A lone tryptophan sits in a loop between two helices of the target, a DUF3489 domain-containing protein from Pseudomonadota. The binder, an antibody Fv, is modelled over this loop and the neighbouring surface. All structures and outcomes here are computed predictions, and none comes from an experiment.

Target: MTKLGQIHALLASPSGASLATLCDATGWQSHSVRAALTGLRKGGKVIEKSKGEDGTTLYRLVAKTEAGQ

Starting antibody: VH: QVQLVQSGAEVKKPGASVKVSCRASGYTSNIPPASWVRQAPGQGLEWMGWILPEGGFTDYSQKLQGRVTMTTDTSTNTVYMELRTLQSDDTAVYYCARGGDYDSSSYDRDGMYVWGQGTTVTVSS VL: DVVMTQSPLSLPVTLGQPASISCRSSQSHDEDDDDTELNWFQQGPGQSPRRLIYKISNRDSGVPDRFSGSGSGTDFTLKISRVEAEDVGVYYCMQEKGARATFGGGTKVEIK

Co-folded model of the target and the binder:
Amino acid sequence: MTKLGQIHALLASPSGASLATLCDATGWQSHSVRAALTGLRKGGKVIEKSKGEDGTTLYRLVAKTEAGQ
Amino acid sequence: QVQLVQSGAEVKKPGASVKVSCRASGYTSNIPPASWVRQAPGQGLEWMGWILPEGGFTDYSQKLQGRVTMTTDTSTNTVYMELRTLQSDDTAVYYCARGGDYDSSSYDRDGMYVWGQGTTVTVSS
Amino acid sequence: DVVMTQSPLSLPVTLGQPASISCRSSQSHDEDDDDTELNWFQQGPGQSPRRLIYKISNRDSGVPDRFSGSGSGTDFTLKISRVEAEDVGVYYCMQEKGARATFGGGTKVEIK
């Protein structure tokens, strides 16, 4: 699985992922992960930010509403 | 140790294009994004954009959007920056910058850690 | 867009004396926001830029401990505790948000 595939999978989980989790899973540094997040957003993915209980930023892929719902 | 070696100096006329290369050596497993930064004579640093080789994702400064294209050749670990419709105020030294080589214990080598030697582009009639 | 304002523009310093370079961002830096970073670069005469400080206050490997970075919010400072001849050059702050970067205008440090 590619590094982008790993990021996408973690973002798609119900809880999403922190930047640290994305870095640990891919072996990428934060700049590479942030570039990937930017690229996914420009490609049409909706990625939300939220705060976990300890104040950590979490990133999560939001499922789009299907056309004609 | 990571090294970034850029292509040689260019002299161009207004309206032409230039394509600068930046070849990386010394990476063992990770291919980080490459950023491009330029510096006009006597001026400060100006960020141009970056390319992430995996996926081919790019992001460009608003000023240069529409005139710049960054591409990559992963087989040679080379990134390219092409600037089109050159004008005299595009005369500058063009730098590439990338993260260093790392394993999971070396997170401090992120961002614009390693710099190329620069490529002088002169645009004159 | 973020605007980074550096002062002073030029900083002549006597060898062995301290130097202080100021950088102000038009947008607040949130310490808990993984999306932003503040870095410092040095460029000697005729040389490529070199990163000195990342994430406000962390020195890169090989950077002398006479360099220190500090600040929060919109105001950031690079200090050189004792300027040496090799410190001559132009210093730039840079803020990244996401992966988009903005450099300050630069501060030229020179020996008087």

Numbering is sequential along each chain, not by an antibody scheme. Antibody residues are marked heavy or light, and unmarked residues are the target's.

## Heavy D110L, light A99D

Q: Heavy Asp110 hydrogen-bonds to Ser30 and His31, while light Ala99 grazes Thr38. What do heavy D110L and light A99D do?

A: The variant ranks lower than the start. Light Asp99 hydrogen-bonds to Thr38, but the bonds that leucine cannot make probably outweigh this gain.

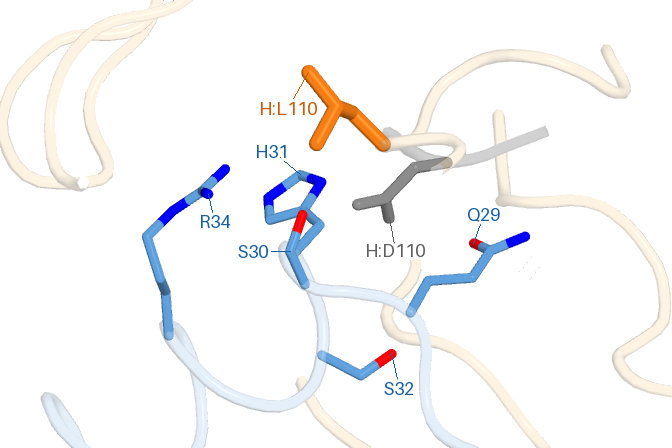
Heavy D110L near Ser30 and His31, with the old side chain gray, the new one orange and target residues blue. Here and below, any dashes link polar atoms that lie close in one sampled model; the discussion ignores those that don't recur across predictions.

## Heavy L52I, D59L

Q: Heavy Leu52 rests against Trp28, Ala35 and Ala36, and heavy Asp59 salt-bridges Lys42. How do L52I and D59L fare?

A: They are predicted to destabilize the complex greatly, and no reliable pose emerges. Either altered branching or the missing charge could be responsible.

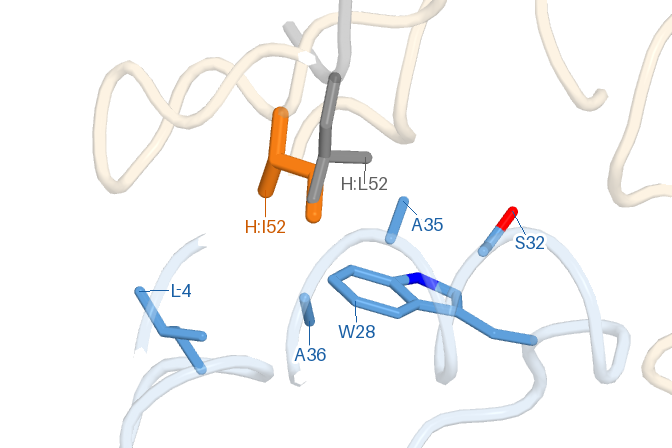
Heavy L52I near Trp28, Ala35 and Ala36.

## Light K97Y

Q: Light Lys97, in CDR-L3, has no lasting target contact. Does K97Y matter?

A: It is expected to enhance affinity and is carried forward. The tyrosine makes no steady contact either, but light Asp35 gains a hydrogen bond to Tyr59, suggesting an indirect effect.

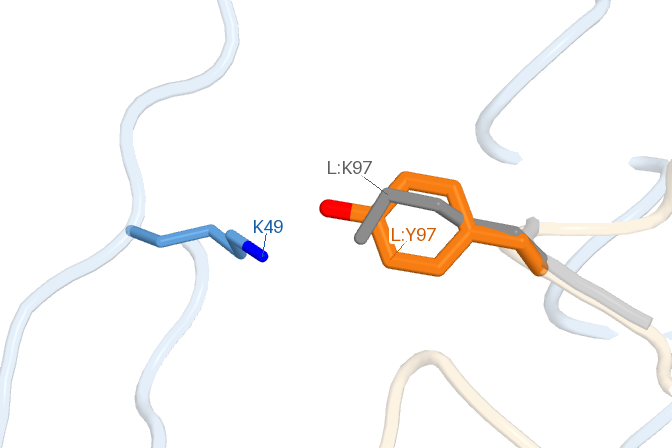
Light K97Y near Lys49.

## Heavy L52N, F57M

Q: Heavy Leu52 touches Trp28 and Ala36, and heavy Phe57 covers Leu4, Ala36, Gly39 and Leu40. What follows from L52N with F57M?

A: The variant ranks far below the best design so far and cannot be placed confidently. This nonpolar patch probably suits leucine and a flat ring better than an amide and a flexible chain.

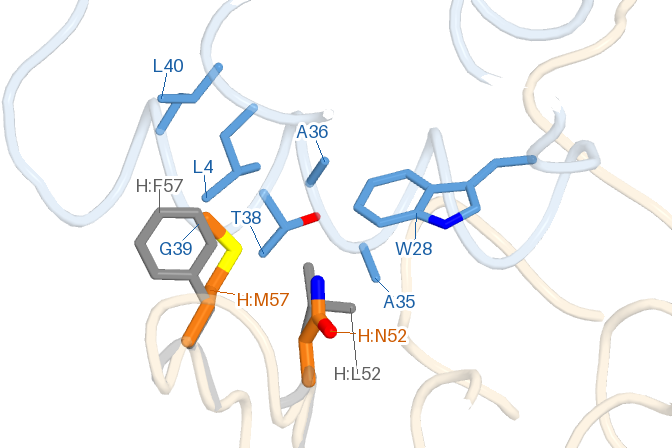
Heavy L52N and F57M, laid onto the earlier pose, near Leu4, Trp28 and Ala36.

## Light K55Q

Q: Light Lys55, in CDR-L2, only brushes Ser30. What does K55Q do?

A: It is expected to reduce affinity. Glutamine finds no steady partner, and the backbone of light Asp34 loses its bond to Arg34. The lysine's charge may help position the acidic CDR-L1.

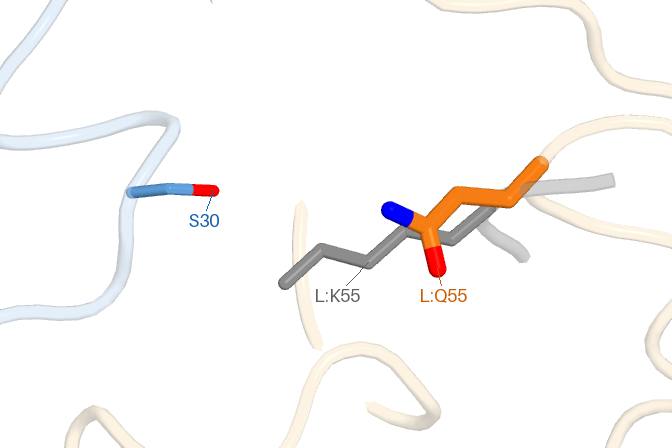
Light K55Q near Ser30.

## Heavy E54D, D59E

Q: Heavy Glu54 hydrogen-bonds to Thr2 and the backbone of Lys3 and Leu4, while heavy Asp59 pairs with Lys42. What if E54D and D59E exchange the acids?

A: Predicted affinity falls sharply. Heavy Glu59 keeps the salt bridge, but heavy Asp54 merely touches Trp28, apparently too short to reach the backbone at the helix's start.

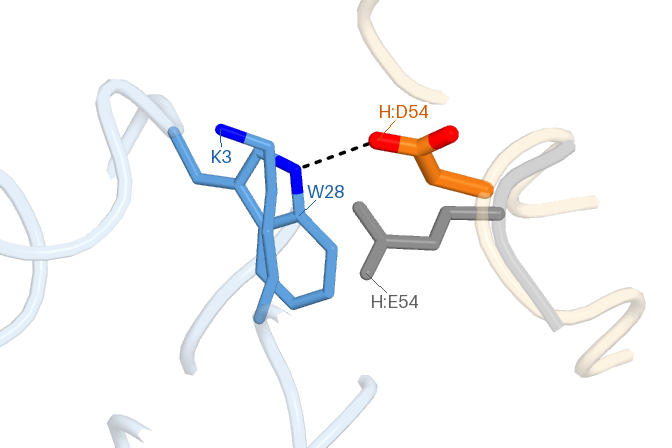
Heavy E54D near Lys3 and Trp28, with the old binder laid onto the new pose.

## Heavy E54Y

Q: Heavy Glu54 also lies against Lys3, Leu4 and Trp28. How does the aromatic mutation E54Y fare?

A: It ranks far lower, with no dependable pose. Tyrosine probably cannot cap the helix as a carboxylate does, by accepting bonds from exposed backbone NH groups.

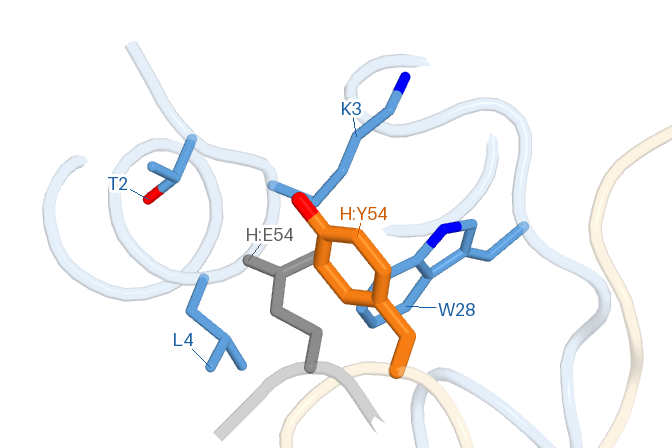
Heavy E54Y near Thr2, Lys3, Leu4 and Trp28.

## Light K55L

Q: What happens when K55L makes light Lys55, at the fringe of Ser30, nonpolar?

A: A large destabilization is predicted. Leucine makes no lasting contact, and heavy Asp59 leaves Thr38. These small changes do not explain so large a drop.

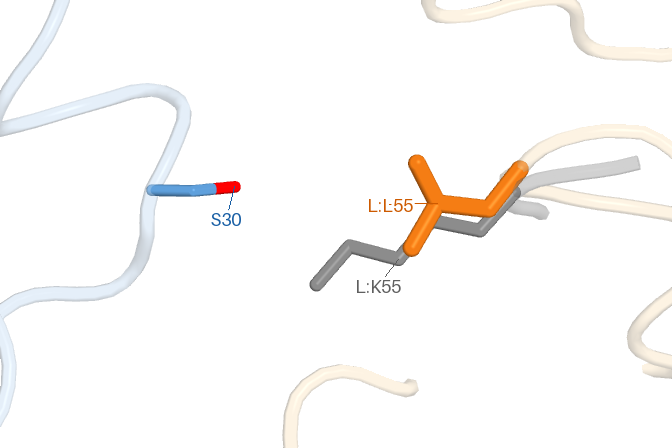
Light K55L near Ser30.

## Heavy L52M, Y102G

Q: Heavy Leu52 and heavy Tyr102 both touch Trp28, and the tyrosine hydrogen-bonds to Ser32. What comes of L52M with Y102G?

A: The ranking is about level, and neither is kept. Methionine covers Trp28, Ala35 and Ala36, while glycine makes no steady contact. New contacts from heavy Ser104 to Cys23 and Gly27 may offset the missing ring.

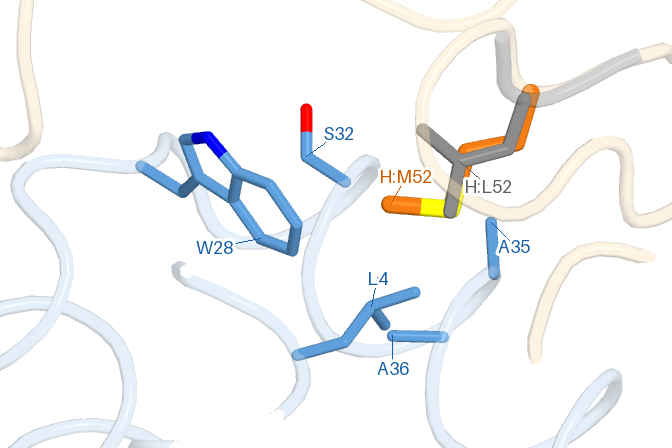
Heavy L52M near Trp28, Ala35 and Ala36.

## Heavy G55H

Q: Heavy Gly55 scarcely reaches Leu4. What does adding a side chain through G55H do?

A: It is expected to reduce affinity greatly. Histidine presses against Leu4, but heavy Glu54 loses its bonds to the Lys3 and Leu4 backbone, suggesting that the ring crowds it out.

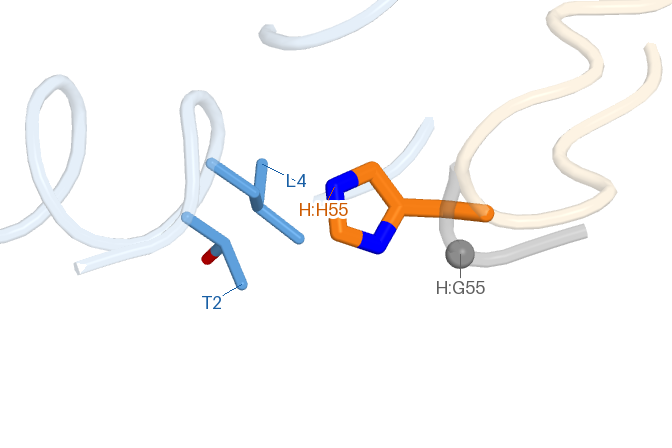
Heavy G55H near Thr2 and Leu4.

## Heavy P33G

Q: Heavy Pro33, in CDR-H1, sits against His31 and Ser32. How does P33G compare?

A: It ranks much lower. Glycine's backbone bonds to Ser32, and other backbone bonds appear elsewhere, but these probably cannot replace the lost side-chain packing.

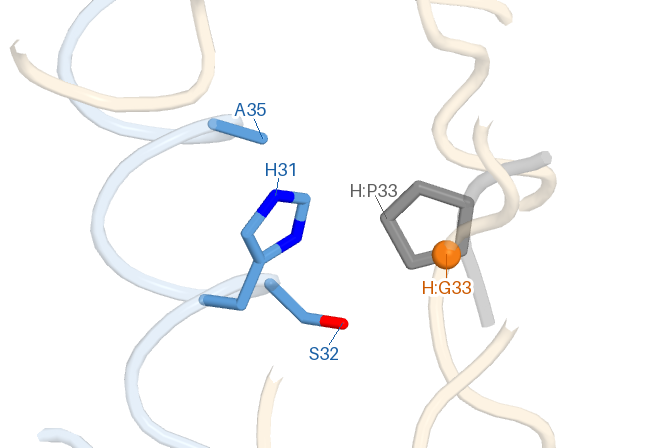
Heavy P33G near His31 and Ser32.

## Heavy E54W

Q: What if E54W replaces heavy Glu54, the partner of Thr2, Lys3 and Leu4, with tryptophan?

A: The complex is predicted to be far less stable, and its pose is uncertain. The bulky indole presumably cannot reproduce glutamate's hydrogen bonds.

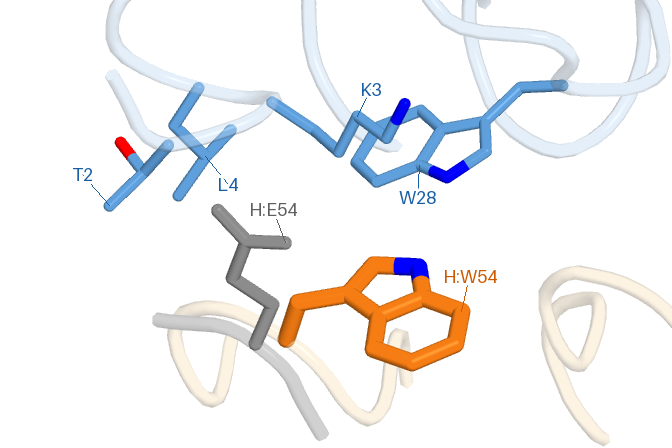
Heavy E54W near Thr2, Lys3, Leu4 and Trp28.

## Light E96T, R100L

Q: Light Glu96 hydrogen-bonds to His31, while light Arg100 has no regular target partner. What do E96T and R100L do?

A: Together they are expected to reduce affinity steeply. Neither new residue engages the target. The lost His31 bond or a reshaped CDR-L3 may contribute, but the two mutations cannot be separated.

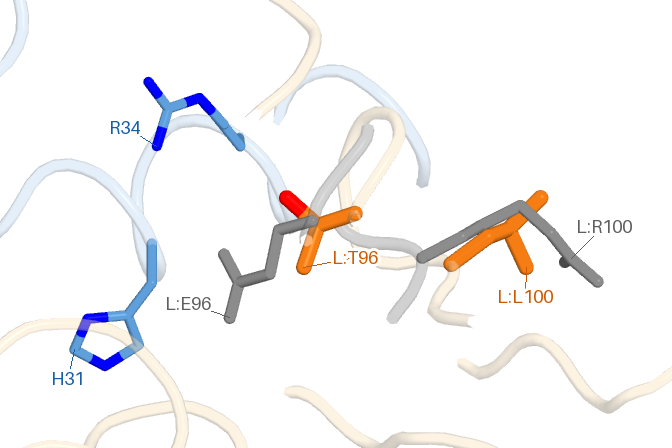
Light E96T and R100L near His31 and Arg34.

## Heavy E54L, Y107F

Q: Heavy Glu54 caps the helix at Lys3 and Leu4, and the backbone of heavy Tyr107 bonds to Gln29. How do E54L and Y107F fare?

A: The variant ranks far lower and has no trustworthy pose. Given the other mutations of heavy Glu54, its loss is the likelier cause.

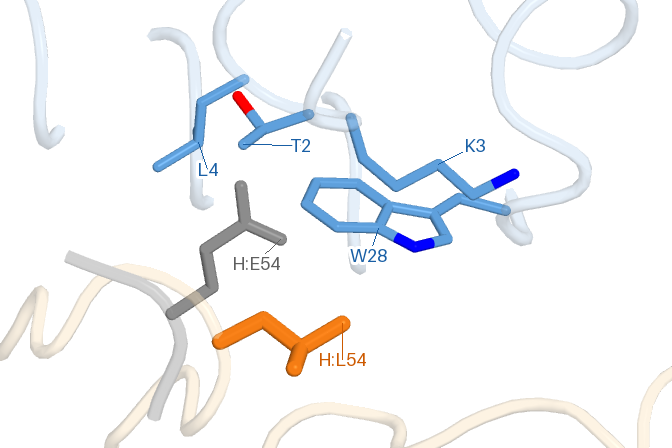
Heavy E54L near Thr2, Lys3, Leu4 and Trp28.

## Light D34W, G98E

Q: Light Asp34 bonds to Arg34 through its backbone, and light Gly98 holds no steady contact. What results from D34W with G98E?

A: They are predicted to destabilize the complex. Tryptophan keeps that bond and covers Leu19, Ala20, Cys23 and Ser30, while glutamate only skims Thr38, Arg41 and Lys49. Light Glu96 loses its His31 bond, which may help cancel the added packing.

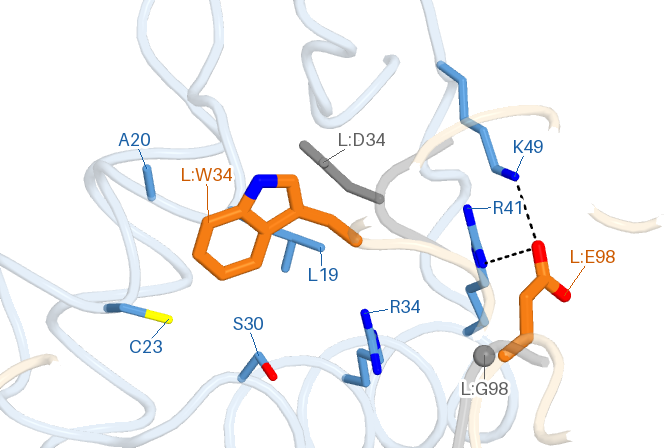
Light D34W and G98E near Leu19, Arg34 and Arg41.

## Heavy Y102S, light D35E

Q: Heavy Tyr102 contacts Trp28 and Ser32, while light Asp35 pairs with Lys49 and bonds to Tyr59. What do heavy Y102S and light D35E do?

A: The pair ranks higher, and both are carried forward. Light Glu35 salt-bridges Arg41 as well as Lys49 and lies against Arg34 and Tyr59. Heavy Ser102 touches Gln29, and heavy Asn30 gains a bond to Lys3. Glutamate's longer reach plausibly helps, though neither mutation is tested alone.

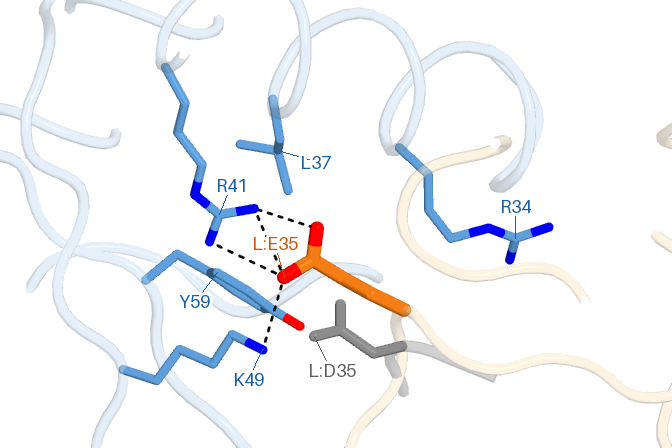
Light D35E near Arg34, Arg41, Lys49 and Tyr59.

## Heavy L52I, S102R

Q: Heavy Leu52 meets Trp28 and Ala36, and heavy Ser102 meets Gln29. What about L52I with S102R?

A: Expected affinity drops greatly. Both new side chains only graze the target, and heavy Ser106 loses its bond to Gln29. Isoleucine's branching, arginine's bulk or both may spoil the fit.

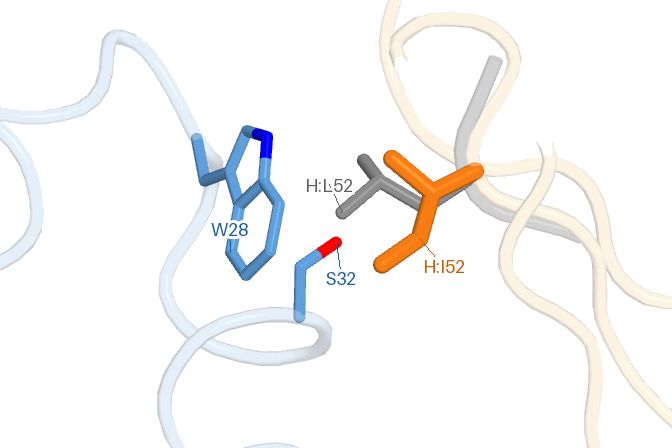
Heavy L52I near Trp28 and Ser32, with the old binder laid onto the new pose.

## Heavy P33V

Q: What does P33V do where heavy Pro33 meets His31 and Ser32?

A: Predicted affinity is essentially unchanged, and proline stays. Valine preserves both contacts, suggesting that a compact nonpolar side chain suffices. Heavy Asn30 loses contacts as its neighbours gain others.

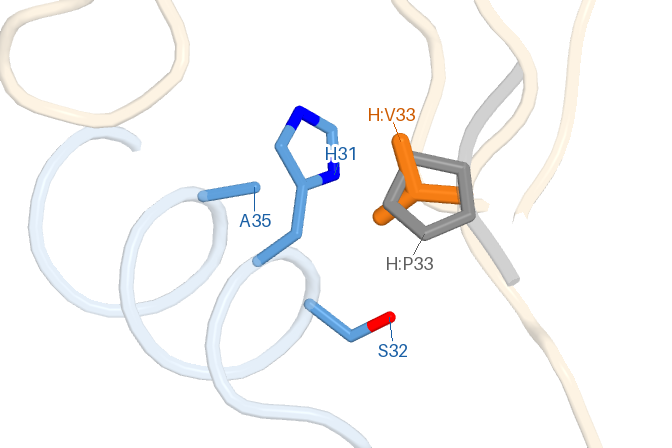
Heavy P33V near His31 and Ser32.

## What this target wants

The best design overall carries light K97Y, light D35E and heavy Y102S. It ranks far above the start, and its interface is confidently predicted.

Final antibody: VH: QVQLVQSGAEVKKPGASVKVSCRASGYTSNIPPASWVRQAPGQGLEWMGWILPEGGFTDYSQKLQGRVTMTTDTSTNTVYMELRTLQSDDTAVYYCARGGDSDSSSYDRDGMYVWGQGTTVTVSS VL: DVVMTQSPLSLPVTLGQPASISCRSSQSHDEDDDETELNWFQQGPGQSPRRLIYKISNRDSGVPDRFSGSGSGTDFTLKISRVEAEDVGVYYCMQEYGARATFGGGTKVEIK

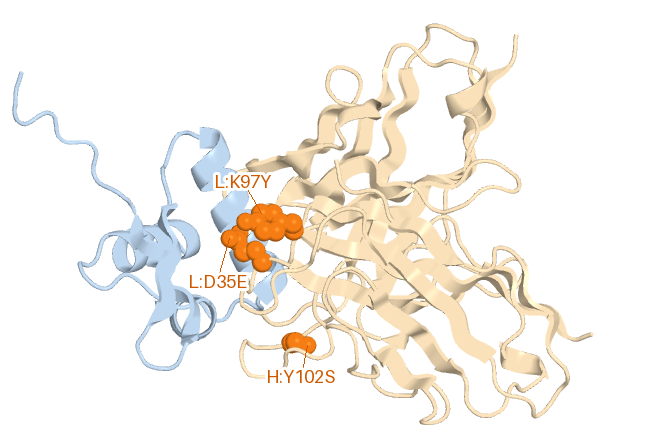
The final complex, with the target pale blue, the binder pale orange and the side chains that differ from the start as orange spheres.

On the heavy chain, the predictions favor glutamate at 54 to cap the helix at Lys3 and Leu4, with glycine at 55 leaving it room. The patch around Trp28 and Ala36 appears to suit leucine, or perhaps methionine, at heavy 52 and phenylalanine at heavy 57. Proline or valine fits at heavy 33. The best design also keeps heavy Asp59 by Lys42 and heavy Asp110 by Ser30, and needs no ring at heavy 102.

On the light chain, the predictions favor acids facing Arg34, Arg41 and Lys49, including glutamates at light 35, 37 and 96. They also favor light Lys55 and light Tyr97, which hydrogen-bonds to Lys49 in the final model.

They weigh against replacing or crowding heavy Glu54, putting glycine at heavy 33, and neutralizing light Lys55. Isoleucine and asparagine at heavy 52 are also suspect, though they are tested only alongside other mutations.